Interviewer: The target is a DUF6093 family protein from Actinomycetes, possibly a single domain of it: MRPNLAVLRSAIGPMLTEQGTVKRQTGQYEQDPDTGLEEPIYATTYTGPMLVRPEDRSMRVADIGGSSYTVLRFDVTLPADADALVGDRLTVTSCPGDPTLVGETLRLIDVPRDAWQVARFAVAERI

The starting design is a 65-residue minibinder: HTLRIHEALQRGARVTVYFEDEDGEHVAIFDLAREEMRTTTRNPGTIRTLRQLFNIVVEPWRLNQ

Computed backbone of the complex, before any changes:
Amino acid sequence: MRPNLAVLRSAIGPMLTEQGTVKRQTGQYEQDPDTGLEEPIYATTYTGPMLVRPEDRSMRVADIGGSSYTVLRFDVTLPADADALVGDRLTVTSCPGDPTLVGETLRLIDVPRDAWQVARFAVAERI
Amino acid sequence: HTLRIHEALQRGARVTVYFEDEDGEHVAIFDLAREEMRTTTRNPGTIRTLRQLFNIVVEPWRLNQ
Repeated sequence: MRPNLAVLRSAIGPMLTEQGTVKRQTGQYEQDPDTGLEEPIYATTYTGPMLVRPEDRSMRVADIGGSSYTVLRFDVTLPADADALVGDRLTVTSCPGDPTLVGETLRLIDVPRDAWQVARFAVAERI
Repeated sequence: HTLRIHEALQRGARVTVYFEDEDGEHVAIFDLAREEMRTTTRNPGTIRTLRQLFNIVVEPWRLNQ
């Protein structure tokens, strides 16, 4: 018998309006033949819909003019079955409400684990 | 940090969420009409996750008004 989580599931799905990728270091490195530097190898663990929003800092009074500070952290919501862990690199590939986020790379810094989750609720920071 | 949601029940503009975190069993109440969330947990990580969930749940309610 499934737990009664329908109210949460029905609210979350439509709100995943962004698209992006999550990538994880494999632990292996390869040398860049042009620079000679060792670079980490990443593997994609998730591609698809997501919700990416600036962290809610409602106690801060935003400066008039709307852009007086740099957003450092983001609330990220992923589907419940998305493969995501702390340390993974997230790239936003589509963000209709804020095109300036497209192409941004973030790092997941908090990802709760649960057996009955309706989504993955994470926090990310700008790299 | 660990969060397990056991059940979520809606009655009108109120959603009650029963869950467990590292500190034990708790409840959160999402008052959608007032756009307020209250919870018995004191765990800051859990509160942050609940706020993310609350913000997601309240948006469809507001749009359906």

Where does it sit?

Designer: Its first strand lies along the target's helical residues N4, L5, V7 and L8. Its helix covers the target's I12 and M15 and a sheet surface that includes L51, D75, T77 and F121. Every structure and outcome here is computed, and none is backed by experiment.

Interviewer: What does N55E do in the binder's helix?

Designer: The modelled interface deteriorates. N55 only grazes the target's D56, and the mutant has no reliable pose. A negative charge beside that aspartate is a plausible cause.

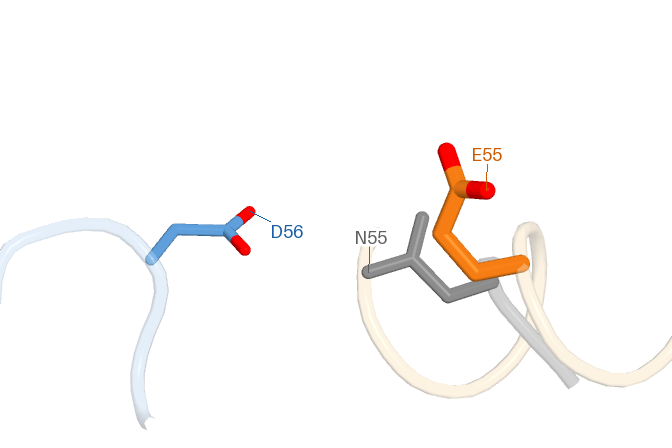
N55E beside target D56, with the old side chain gray, the new one orange and target residues blue. The close-ups each come from a single predicted structure, whose polar contacts are dashed; a bond that most other predictions lack is treated as absent in the text.

Interviewer: And A8R, in the first strand?

Designer: Predicted affinity is lower. A8 rests against the target's L8 and forms a backbone hydrogen bond with its N4. With arginine, no convincing pose emerges, perhaps because it is too bulky for so close an approach.

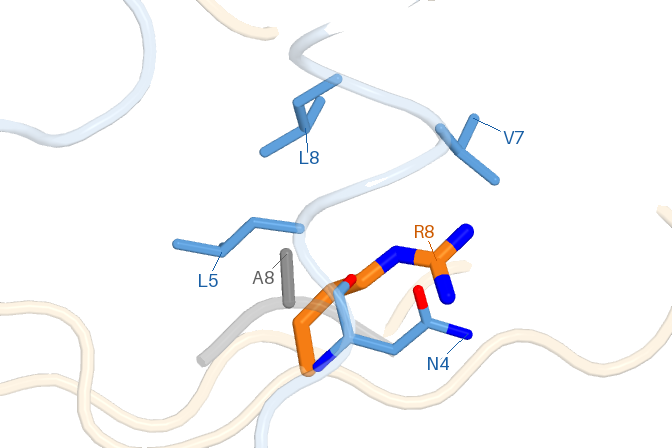
A8R with target N4, L5, V7 and L8.

Interviewer: What about Q52E in the helix?

Designer: It is predicted to weaken binding. Q52 lies against the target's D75 and F121 and hydrogen-bonds to the backbone of A122. Glutamate lacks the amide's hydrogen-bond donor and would bring negative charge near D75, which may explain why the mutant's placement is uncertain.

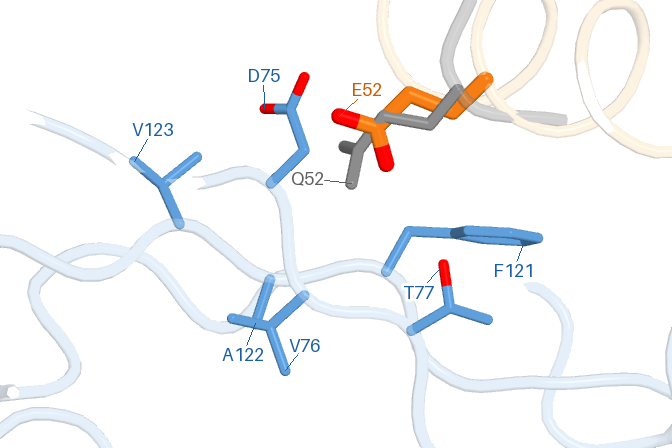
Q52E with target D75, T77, F121 and A122.

Interviewer: How does R4P fare in the first strand?

Designer: It is inferior by the score. R4 only brushes the target's D114, yet the mutant has no dependable pose. Proline may distort the strand, so the starting design remains the running best.

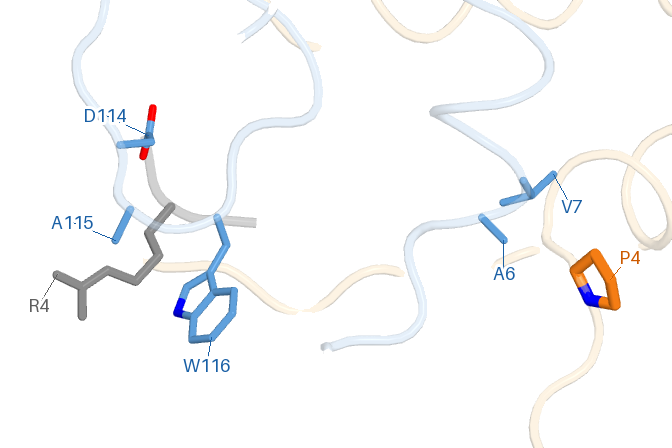
R4P laid onto the earlier design's pose, near target D114, A115 and W116.

Interviewer: What happens with T2N+V57L, in the opening loop and the helix?

Designer: The modelled interface improves, and this becomes the running best. V57 hardly reaches the target's L8 and A11, whereas the longer leucine settles against L8. Binder position 2 trades a faint contact with target D114 for one with R113, and the binder's E7 gains contact with target N4. Better hydrophobic packing is plausible, but neither substitution can take sole credit.

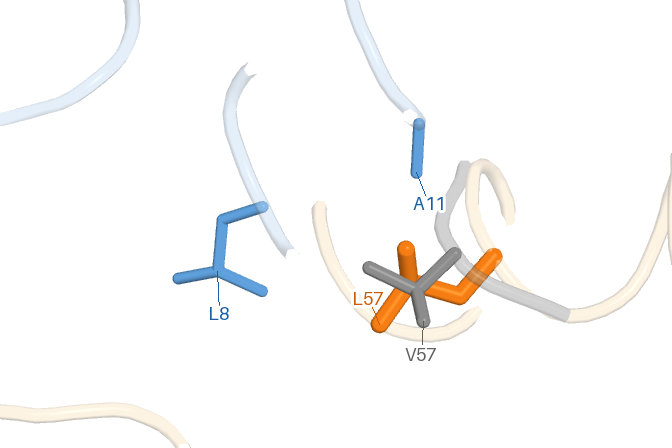
V57L with target L8 and A11.

Interviewer: And L3P+E59K, also in that loop and the helix?

Designer: Predicted affinity is far lower, with no trustworthy pose. L3 makes backbone hydrogen bonds to the target's R113 and Q117, while E59 touches its M15 and forms a salt bridge with its R53. Proline removes a backbone donor, and lysine puts positive charge near that arginine. Either could be responsible.

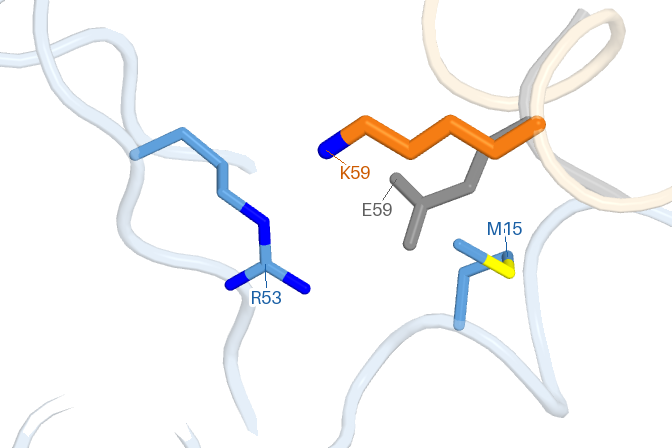
E59K laid onto the earlier design's pose, with target M15 and R53.

Interviewer: What about R4M+T49Y, in the first strand and the helix?

Designer: The pair is predicted to weaken binding. In the running best, R4 rests on the target's W116, a contact methionine does not keep. T49 touches target F121, while tyrosine also reaches L5, D114, W116 and V118 and adds hydrogen bonds. But the pose shifts, and the binder's H1, I5 and E7 lose contacts, which may outweigh those gains.

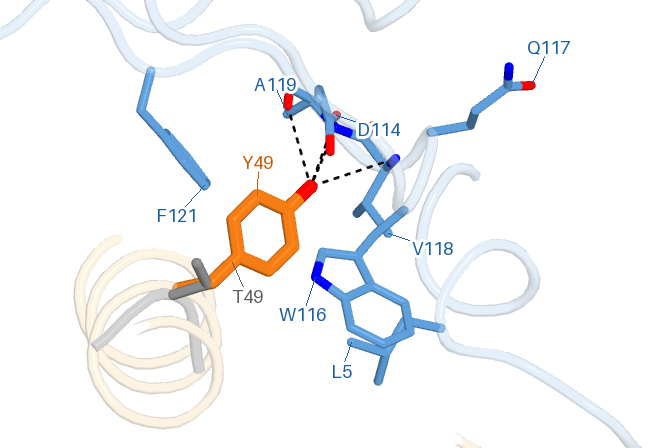
T49Y with the old binder laid onto the new pose, near target L5, D114, W116, V118 and F121.

Interviewer: How does V15I do in the second strand?

Designer: It is superior by the score and joins T2N+V57L in the running best. Both side chains merely skim the target's L8, so direct contact explains little. The binder's L3 gains a backbone hydrogen bond with target A115, suggesting an indirect effect on how the binder sits.

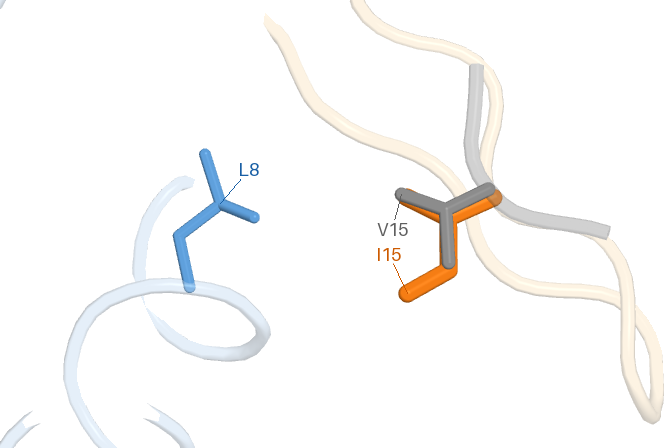
V15I with target L8.

Interviewer: And E7L+Q10F, both in the first strand?

Designer: The modelled interface deteriorates. Leucine loses E7's faint contacts with the target's N4 and L5. Phenylalanine keeps Q10's contact with target V7 and adds L8, and the binder's H1 gains a backbone bond to target R113. However, the binder's I5 and L53 leave target L8, and the E59 salt bridge disappears. The new packing may displace the old.

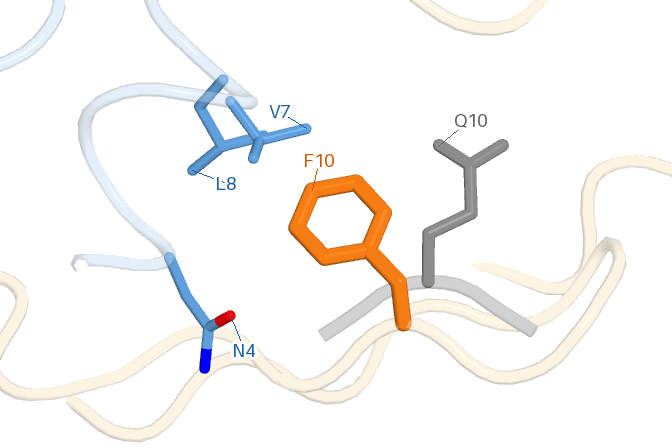
Q10F with target N4, V7 and L8.

Interviewer: What does A8L+Q52L do across the strand and helix?

Designer: It is far inferior by the score, and no credible pose results. Leucine may crowd the spot where A8 meets the target's L8, and it cannot replace Q52's side-chain hydrogen bond to target A122. This mutant cannot separate those effects.

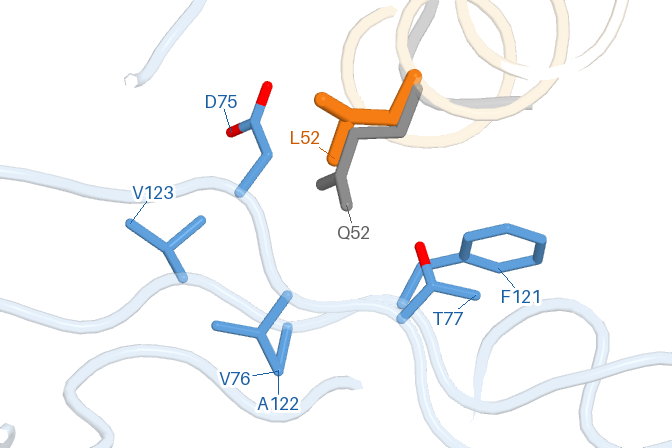
Q52L laid onto the earlier design's pose, with target D75, T77, F121 and A122.

Interviewer: What about Q52H alone?

Designer: Predicted affinity drops sharply, and again the placement is uncertain. Histidine can hydrogen-bond, but its ring probably cannot copy glutamine's fit against the target's D75, F121 and A122. Together with Q52E, this suggests the site needs both the reach and the neutral amide.

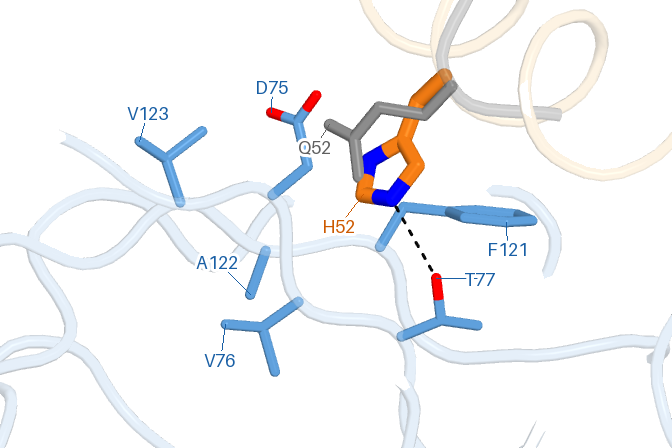
Q52H with target D75, T77, F121 and A122.

Interviewer: And P60N in the helix?

Designer: It is predicted to strengthen binding greatly, and is carried into the running best. P60 touches the target's M15, while asparagine touches both M15 and A11. The binder's L63 also reaches M15, and Q52 gains hydrogen bonds to target T77 and the V76 backbone, though binder L53 leaves target L8. Removing proline may let the helix seat better, so the benefit need not be specific to asparagine.

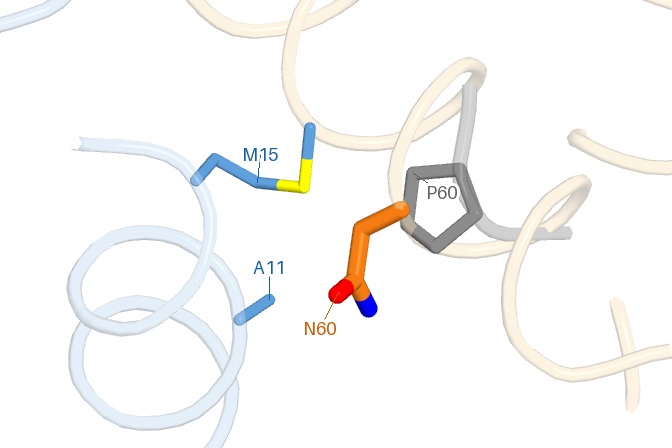
P60N with target A11 and M15.

Interviewer: How does I15H fare in the second strand?

Designer: The modelled interface deteriorates badly. I15 lightly touches the target's V7 and L8, but histidine makes no stable contact. The binder's H1 loses target P112, and A8 loses both N4 and L8 on the target. A branched hydrophobic residue here may support the neighbouring strand.

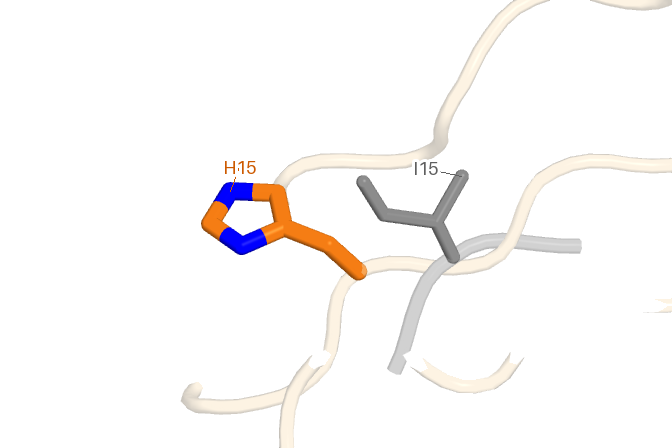
I15H with the old binder laid onto the new pose and no target residue close enough to draw.

Interviewer: What about T46A in the helix?

Designer: Predicted affinity is essentially unchanged, so the running best keeps threonine. Alanine gives up a marginal contact with the target's D114, and the binder's Q52 loses its hydrogen bond to target T77. Neither seems essential by itself.

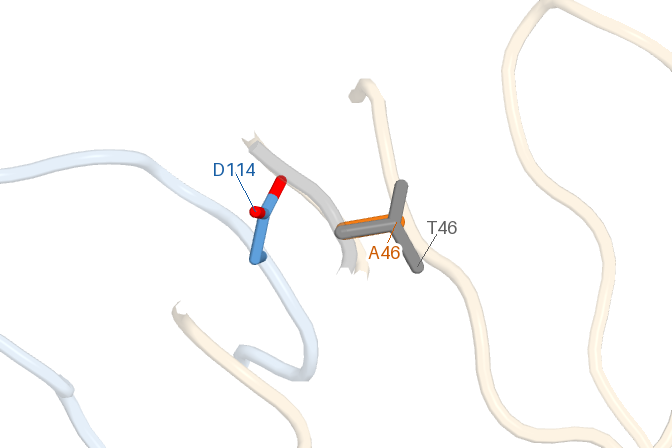
T46A with target D114.

Interviewer: And N2E+A8L, in the opening loop and first strand?

Designer: Predicted affinity is lower. N2 grazes the target's R113 and D114, whereas glutamate presses against D114, bringing like charges together. Leucine still touches target L8 but loses A8's backbone bond to target N4. The binder's I5 and Q10 also lose packing, and Q52 loses its bond to target V76. Repulsion and crowding could both contribute.

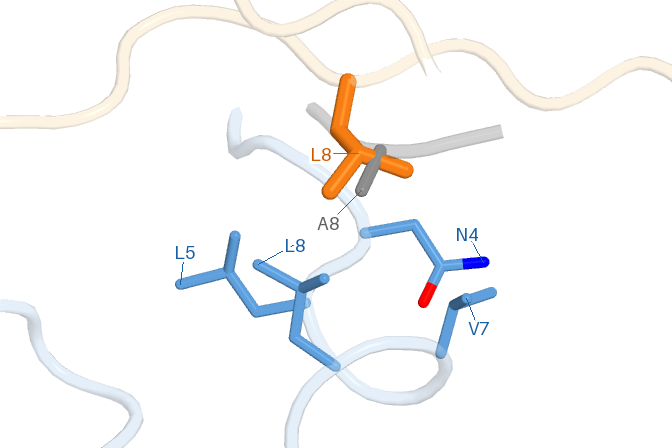
A8L with target N4, L5, V7 and L8.

Interviewer: What does L57F do in the helix?

Designer: It is predicted to weaken binding severely. Phenylalanine extends leucine's contact with the target's L8 to V7 and A11, and binder L53 regains target L8. Yet the binder's Q52 loses its bonds to target V76 and T77, and N60 leaves target A11. The ring may wedge the helix out of position.

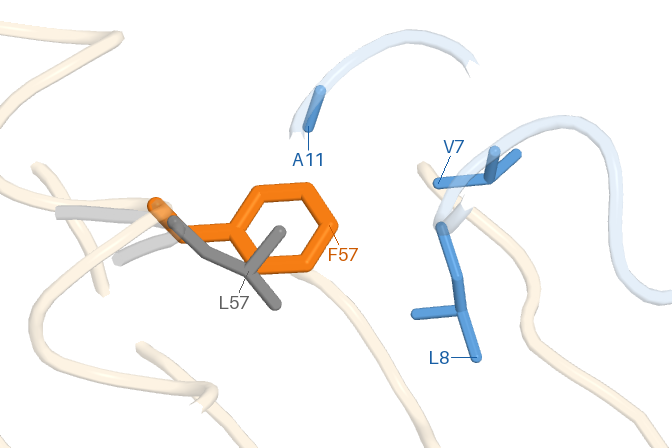
L57F with target V7, L8 and A11.

Interviewer: Which design comes out best overall?

Designer: The one carrying T2N+V15I+V57L+P60N. It is far superior to the start by the score, and its interface is predicted with confidence.

Its sequence is: HNLRIHEALQRGARITVYFEDEDGEHVAIFDLAREEMRTTTRNPGTIRTLRQLFNILVENWRLNQ

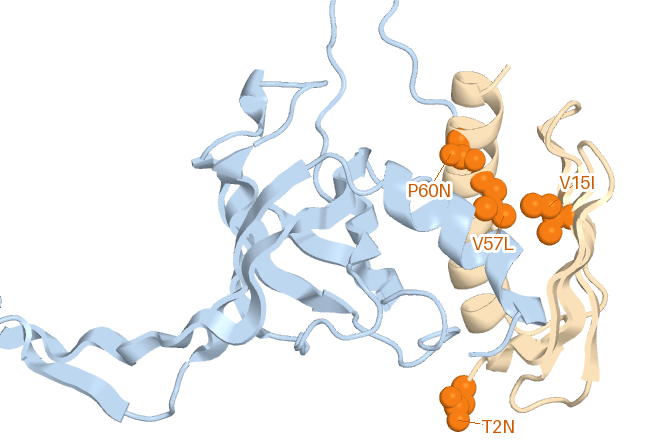
The final complex, with the target pale blue, the binder pale orange and side chains that differ from the start as orange spheres.

Interviewer: So what does this target want from a binder?

Designer: The predictions favor a hydrophobic core with precise polar contacts around it. Binder I5, L53, I56 and L57 cover the target's L5, L8, I12, M15 and F121, with N60 and L63 extending the contact at M15. Glutamine is favored at binder position 52, bonding to target V76, T77 and A122. At the edges, binder R48 pairs with target D75, E59 with R53, and N55 with D56.

They also favor a small residue at binder position 8, whose backbone meets target N4, along with isoleucine at 15, leucine at 57 and asparagine over proline at 60. They disfavor acidic side chains facing the target's D56 or D75, proline at binder position 4, histidine at 15 or 52, and phenylalanine at 57. Acid at binder position 2, proline at 3, lysine at 59 and aromatic rings at 10 or 49 are suspect too, though each appears only in a pair. Avoid bulk that gains local contacts at the expense of the existing fit.